Biochemist: How does a small protein grip a surface that mixes charged arginines, greasy tryptophan rings and polar backbone? That is the problem at this site on a thioredoxin-like fold domain-containing protein from Planctomycetota.

The target is: MLEVIALLAVLGDGPGFFERGEVDFWNTRRRRAEPAAELWADSTAPPTVRRLLETPTAENARAYLAWQEARMSRLRTAMAAVEAARGPAPVLYFSREGCRWCALQEEELRDLEVTRVPPGSPLWERYGVTVTPTLVVDGKVLRGYTPRAALMKEMRRE

The starting design, a 64-residue minibinder, is: QYVSKMDYDGKPRRVRTPSGREFTAAFTRDDDGILILEADSEEGMEALNEALNNDEFDLLEIIQ

This is the structural model for those sequences.
């Protein structure tokens, strides 16, 4: 992600290319202004990029655009794999002391990574939590005791 | 006649769910605005939880 983001230079991850009026727009992450020779210094540019820079024709531009689209597709696939490896989104858990149903919910939450929302957190009001136990999974509010099977269904993002 | 519209004063009330389950329960709001629900039986506690899980709390009726 970072190398692609830096190459695209559209997410504002530092000074924009506006700070370097002469710098090409895809080099906003360089430490200093570099001559054109550095673009070729280590030959790490993809072949389609090198061909376009060396011979700027419409055919080479089209090849670059096709490569860029394929790269974006591969990046989306890679990010999906990273997300799958991380597992489901964090579970927010709202509870109170002396809550009988909360004790039952705790048993269903063992072995799960949950964020326990402290009393006084603005998240209580943000999610409209007025009953405990309450879980929030990927933005969905599950009021009352939620059995583990139902919780796992929500965590699979279906 | 609905639980969602009553004062939560902790007095026992006879309650009926949309599925027809009946039980006695008490509803209290604590200082933080959190609703505390207690039924007089395990069956009543399960019925309250079912209503919450199905977004049916607003359909709980108070019966005399």
């Amino acid at each position: 992600m970072l190398e692609v983001i830096a190459l695209l230079a559209v997410l504002g991850d530092g000074p924009g290319f506006f700070e370097r009026g002469e710098v090409d727009f895809w080099n906003t992450r360089r430490r200093r202004a570099e001559p054109a020779a550095e673009l070729w210094a280590d030959s790490t540019a993809p072949p389609t990029v090198r061909r376009l820079l060396e011979t700027p024709t419409a055919e080479n531009a089209r090849a670059y655009l096709a490569w860029q689209e394929a790269r974006m597709s591969r990046l989306r696939t890679a990010m999906a794999a990273v997300e799958a490896a991380r597992g489901p989104a964090p579970v927010l858990y709202f509870s109170r002391e002396g809550c009988r149903w909360c004790a039952l919910q705790e048993e269903e939450l063992r072995d799960l990574e949950v964020t326990r929302v402290p009393p006084g957190s603005p998240l209580w009001e943000r999610y409209g939590v007025t009953v405990t136990p309450t879980l929030v999974v990927d933005g969905k509010v599950l009021r009352g005791y939620t059995p583990r099977a139902a919780l796992m269904k929500e965590m699979r993002r279906e | 006649q609905y639980v969602s519209k009553m004062d939560y004063d902790g007095k026992p009330r006879r309650v009926r769910t949309p599925s027809g389950r009946e039980f006695t329960a008490a509803f209290t709001r604590d200082d933080d605005g959190i609703l505390i629900l207690e039924a007089d039986s395990e069956e009543g506690m399960e019925a309250l939880n079912e209503a919450l899980n199905n977004d049916e709390f607003d359909l709980l009726e108070i019966i005399q």

Structural biologist: Every structure and outcome here is a computed prediction, with no laboratory measurement behind it.

Biochemist: The first candidate changes binder Ile34 to Lys and Asn53 to Asp. Ile34, on the third strand, rests against target Trp124, Thr130 and Val131. Asn53, on the first helix, hydrogen-bonds to the backbone of target Arg143 and Tyr145. Does it bind less well than the start?

Structural biologist: Yes, it is predicted to bind far less well, and no reliable bound arrangement emerges. Lysine probably suits the nonpolar patch poorly, and aspartate lacks asparagine's hydrogen-bond donor, so either could be responsible.

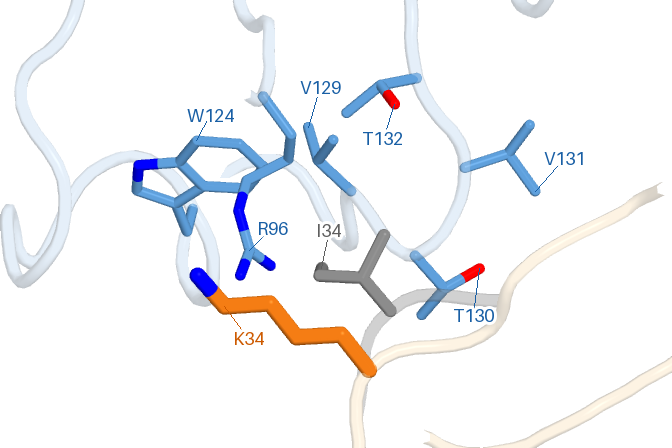
Ile34 to Lys, overlaid on the earlier pose near target Trp124 and Val131, with the old side chain gray, the new one orange and target residues blue. These views use one predicted model apiece and draw its polar contacts as dashes; some don't hold up in repeat predictions, and the text doesn't count them.

Biochemist: How do Ile34 to Met and Leu52 to Ile affect affinity? Ile34 sits on that same patch, while Leu52, on the helix, touches target Trp101, Val131, Arg143 and Gly144.

Structural biologist: Predicted affinity falls sharply, and the binder cannot be placed with confidence. Both replacements are hydrophobic, which suggests that shape matters at one or both positions.

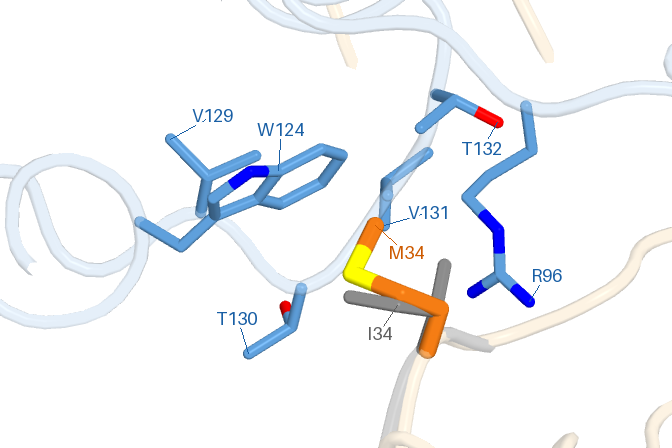
Ile34 to Met, overlaid on the earlier pose near target Trp124, Thr130 and Val131.

Biochemist: Do Asp30 to Glu and Leu52 to Asp favour or disfavour binding? Asp30, on the binder's second strand, forms a salt bridge with target Arg96, and Leu52 has the contacts just described.

Structural biologist: They strongly disfavour predicted binding, leaving no dependable pose. Putting a carboxylate against target Trp101 and Val131 is a likely cost, though the longer acid at position 30 may contribute.

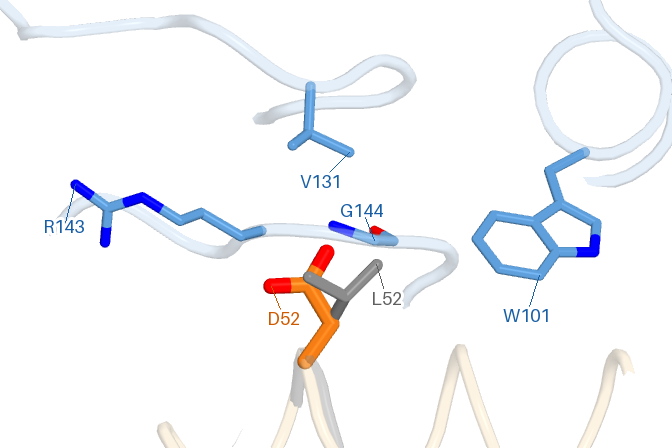
Leu52 to Asp, overlaid on the earlier pose near target Trp101, Val131 and Arg143.

Biochemist: What is your verdict on Leu35 to Ile? This third-strand leucine leans on target Val131 and shares a backbone hydrogen bond with target Thr130.

Structural biologist: Favourable: predicted binding goes up, and this replaces the start as the running best. The pose shifts, and the Ile35 backbone bonds to both Thr130 and Thr132 of the target. Binder Leu37 also gains a backbone bond to Thr132, while binder Ile34 and Ile36 reach target Arg96 and Cys99, respectively. The helix gives up some contact with target Gly144 and Tyr145. Isoleucine branches close to the backbone and favours extended strands, which may encourage this pairing.

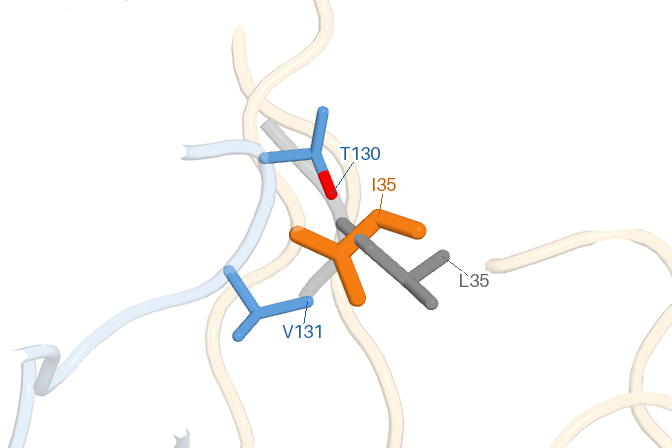
Leu35 to Ile beside target Thr130 and Val131.

Biochemist: Do Asp31 to Glu and Ile36 to Arg disrupt association? Asp31 lies in a binder loop with no lasting target contact, and Ile36, on the third strand, lies against target Arg96 and Cys99.

Structural biologist: Yes, modelled association is severely disrupted, with no trustworthy pose. The new arginine might be repelled by target Arg96, although the loop edit cannot be excluded.

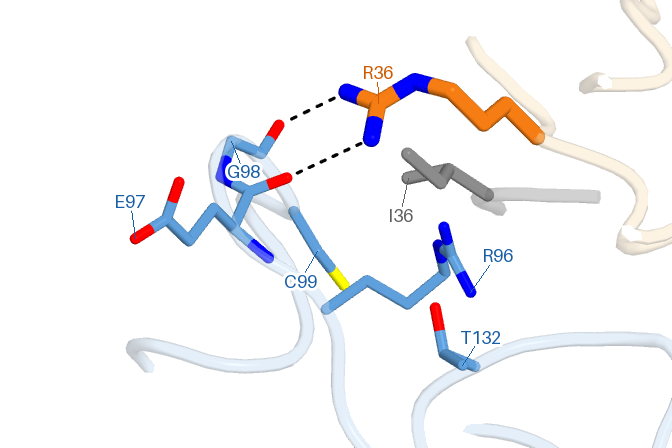
Ile36 to Arg near target Arg96, Glu97 and Cys99.

Biochemist: Do Glu38 to Gln and Ala39 to Leu make a better binder? Both are on the third strand, where Glu38 pairs with the charge of target Arg100 and the Ala39 backbone hydrogen-bonds to target Arg100 and Trp101.

Structural biologist: No, the prediction is a much worse one, with its placement uncertain. Glutamine removes the negative charge, and leucine may be too bulky for the backbone to approach closely.

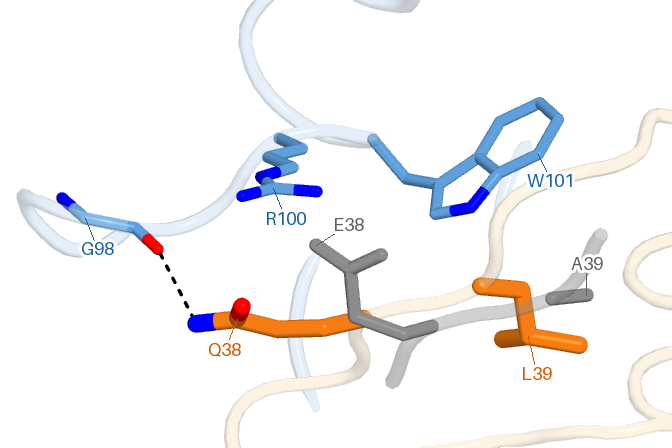
Glu38 to Gln and Ala39 to Leu near target Arg100 and Trp101.

Biochemist: Take Ile34 to Trp with Glu38 to Met. Ile34 now touches target Arg96, Trp124, Thr130 and Val131, and Glu38 has its salt bridge. Does this candidate bind less well than the running best?

Structural biologist: Yes, far less well by prediction, and no convincing complex appears. Tryptophan could crowd the patch, while methionine cannot form a salt bridge with target Arg100.

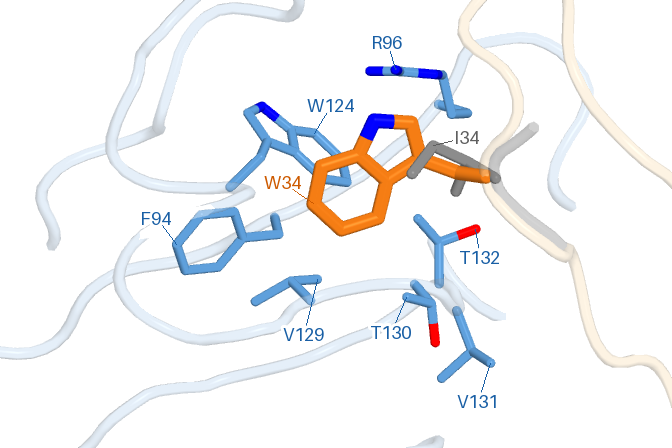
Ile34 to Trp, overlaid on the earlier pose near target Arg96, Trp124 and Val131.

Biochemist: Evaluate Ile35 to Val with Glu38 to Phe. The old residues supply backbone bonds to target Thr130 and Thr132 and the bridge to target Arg100.

Structural biologist: Computed affinity drops steeply, and the pose is unresolved. Valine keeps isoleucine's branching, so I suspect the loss of the acid more, but the effects are not separated.

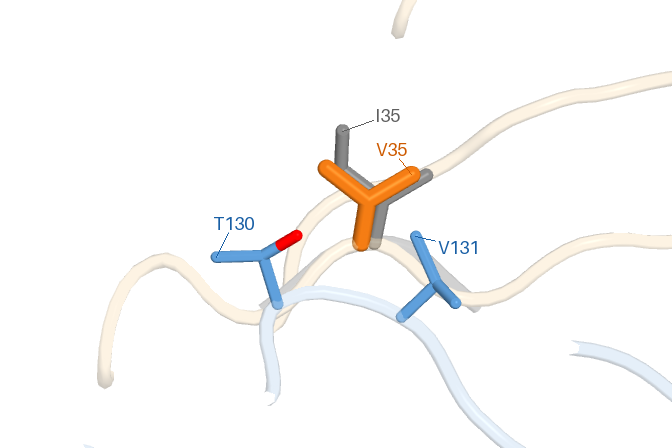
Ile35 to Val, overlaid on the earlier pose beside target Thr130 and Val131.

Biochemist: Comment on Met6 to Val with Glu38 to Asp. Met6 is in a binder loop with no consistent target contact, and Glu38 is the partner of target Arg100.

Structural biologist: The pair favours predicted binding, and both edits enter the running best. Asp38 keeps the salt bridge and adds a hydrogen bond to target Trp101. The shorter acid seems well placed to serve both neighbours, though Val6 may help indirectly.

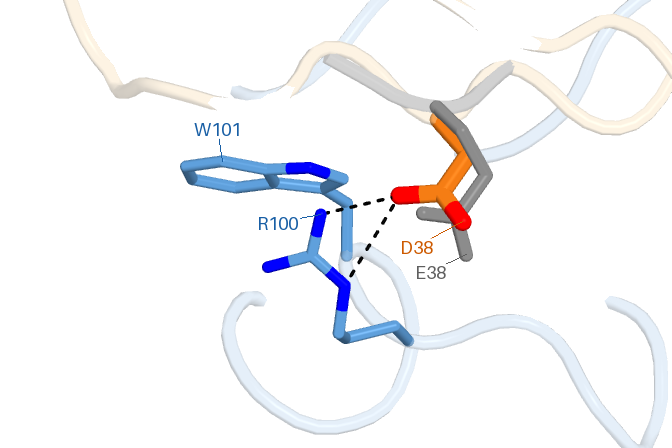
Glu38 to Asp beside target Arg100 and Trp101.

Biochemist: What verdict would you give Asn53 to Lys? In the running best, this helix residue touches target Arg143 and hydrogen-bonds to its backbone.

Structural biologist: Unfavourable: expected binding goes far down. Lys53 keeps that bond and adds one to target Thr146, and binder Asn49 gains contact with target Tyr145. However, binder Leu37 loses its packing and backbone bond with target Thr132, and Asp38 its bond to target Trp101. Accommodating the longer side chain may unsettle the strand.

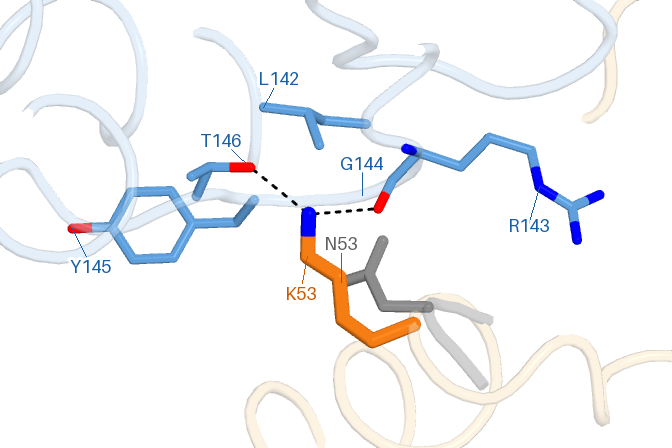
Asn53 to Lys, with the old binder overlaid on the new pose, near target Arg143, Tyr145 and Thr146.

Biochemist: Do Leu37 to Pro and Asp40 to Phe disrupt association? Leu37, on the third strand, touches target Val131 and Thr132 and bonds to the latter's backbone. Asp40, in a binder loop, only grazes target Arg100.

Structural biologist: No, predicted association is about the same, and the running best stays. Pro37, which has no backbone NH, keeps target Val131 but loses Thr132. Phe40 still just brushes target Arg100, and binder Ile35 gains contact with Val131. Either the lost bond is dispensable or something compensates for it.

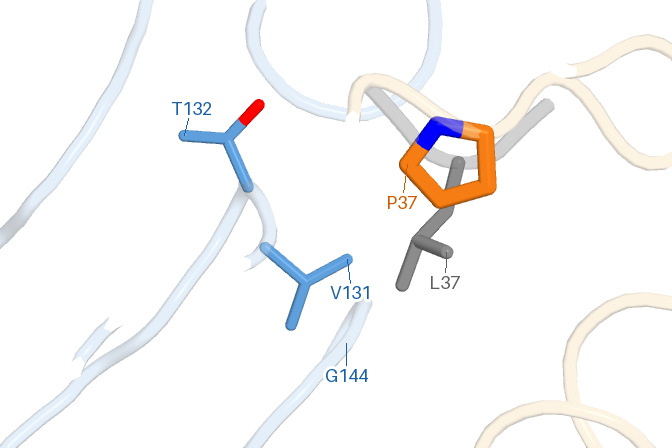
Leu37 to Pro near target Val131, Thr132 and Gly144.

Biochemist: Do Ile34 to Pro and Ile35 to Arg improve the binder? These residues cover the patch around target Trp124 and pair with the backbone of target Thr130 and Thr132.

Structural biologist: No, it is predicted to be far worse, with no credible docking. Proline could distort this part of the strand and reduce packing, while arginine gives up the branching at position 35.

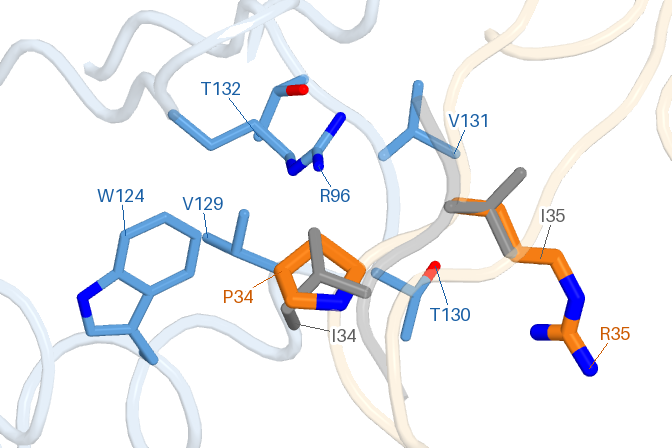
Ile34 to Pro and Ile35 to Arg near target Trp124, Thr130 and Thr132.

Biochemist: Consider Tyr8 to Phe, in a binder loop, with Thr17 to Ser, on its first strand. Neither old residue steadily touches the target. Does this bind less well than the running best?

Structural biologist: No, it is predicted to bind better, and both edits are carried forward. Neither new residue makes a steady target contact, so the contacts do not explain the gain.

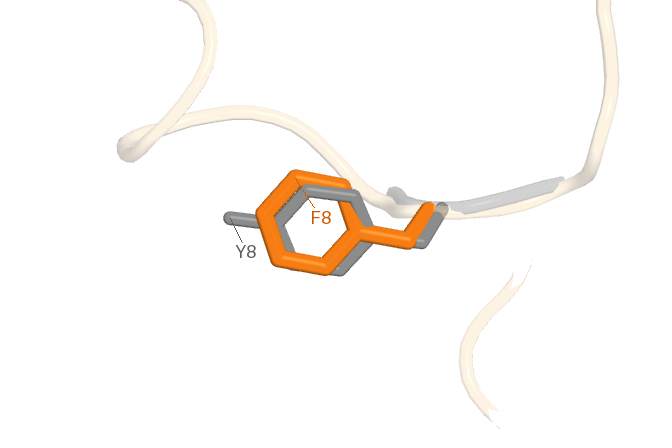
Tyr8 to Phe, with no target residue near enough to draw.

Biochemist: What does Asp32 to Gly do to affinity? This binder loop residue forms a salt bridge with target Arg96.

Structural biologist: Predicted affinity decreases greatly. Gly32 has no lasting target contact, and new packing between binder Asp38 and target Trp101 does not make up for it. The lost charge pair is the likely cause, perhaps along with a floppier loop.

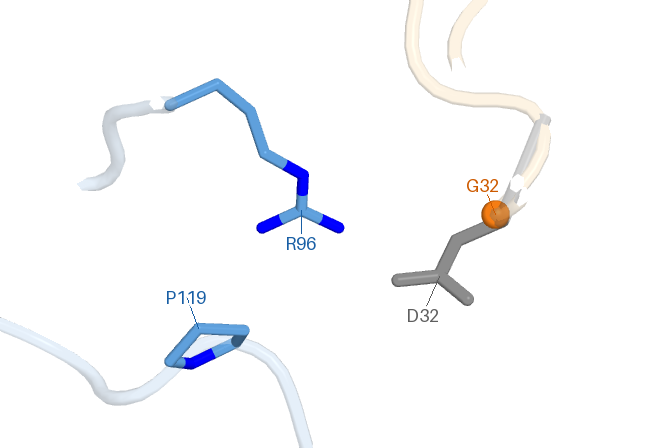
Asp32 to Gly near target Arg96 and Pro119.

Biochemist: Do Ile34 to Arg and Ile35 to Leu favour or disfavour binding? Ile34 has its contacts around target Arg96 and Trp124, and Ile35 its backbone pairing.

Structural biologist: They heavily disfavour modelled binding, and no pose is reliable. Arginine would bring positive charge near target Arg96, and leucine reverses an earlier gain, so both may hurt.

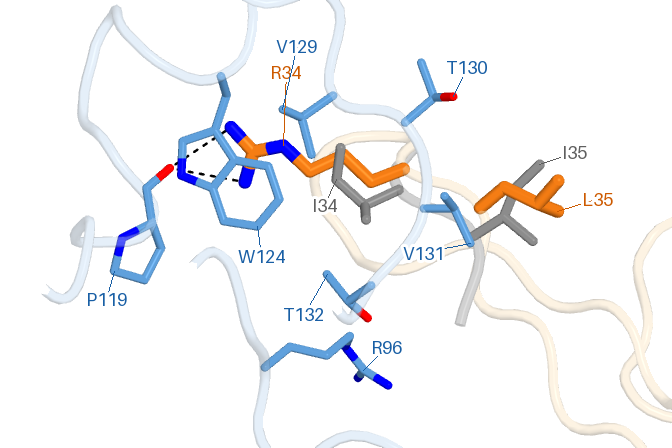
Ile34 to Arg and Ile35 to Leu near target Arg96, Trp124 and Val131.

Biochemist: And your verdict on Met45 to Val with Asn49 to Thr, both on the binder's helix? Met45 rests on target Trp101 and Tyr145, while Asn49 touches target Gly144 and bonds to the Tyr145 backbone.

Structural biologist: Unfavourable: computed binding falls a long way. The new residues keep those contacts and binder Ile35 gains one with target Val131, but Leu37 loses its packing and bond with target Thr132. The Pro37 candidate tolerates that loss, so it is an incomplete explanation. Valine and threonine both branch near the backbone, which may suit a helix poorly.

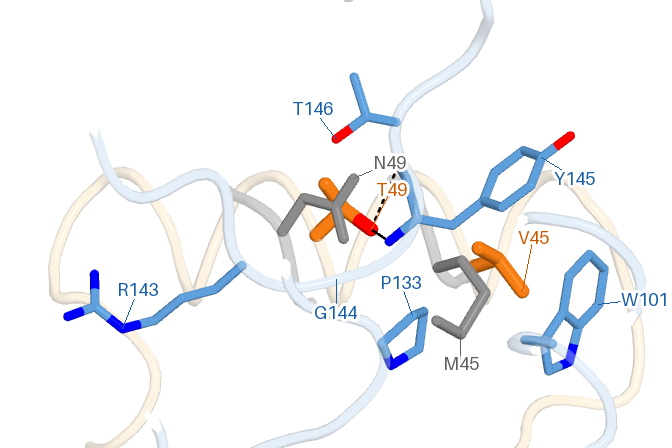
Met45 to Val and Asn49 to Thr near target Trp101, Gly144 and Tyr145.

Biochemist: Which design is best overall?

Structural biologist: The one combining Leu35 to Ile, Met6 to Val, Glu38 to Asp, Tyr8 to Phe and Thr17 to Ser. It is predicted to bind far better than the start, with a confidently modelled interface.

Its sequence is: QYVSKVDFDGKPRRVRSPSGREFTAAFTRDDDGIIILDADSEEGMEALNEALNNDEFDLLEIIQ

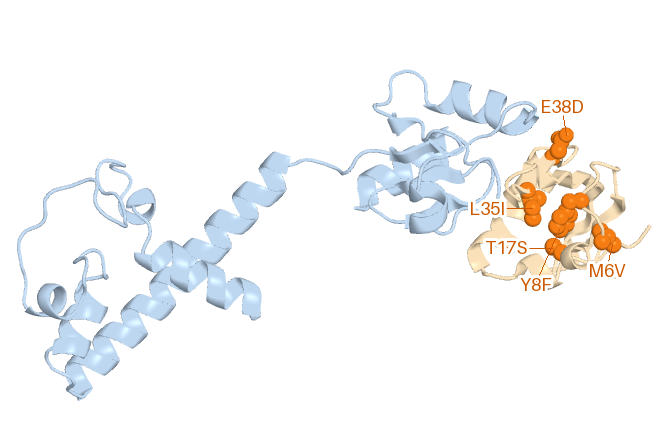
The whole final complex, with the target pale blue, the binder pale orange and side chains that differ from the start as orange spheres.

Biochemist: So what does this target want from a binder?

Structural biologist: The predictions favour a strand that pairs with the backbone of target Thr130 and Thr132, with isoleucine preferred to leucine at binder position 35. On either side, binder Ile34 and Ile36 provide nonpolar packing around target Trp124, Val131, Arg96 and Cys99. Every candidate replacing either fares badly, although each carries a second edit.

They also favour acids facing the target's arginines: binder Asp30 and Asp32 at Arg96, and Asp38 at Arg100, where it also reaches target Trp101. A small residue at binder position 39 probably helps that approach. On the binder's helix, the preferred set is hydrophobic Met45 and Leu52, with Asn49 and Asn53 bonding to the target backbone.

The predictions argue most directly against glycine at binder position 32 and lysine at 53. Paired edits also suggest avoiding charge at 34, 36 or 52, a neutral residue at 38, and branching near the backbone at helix positions 45, 49 and 52.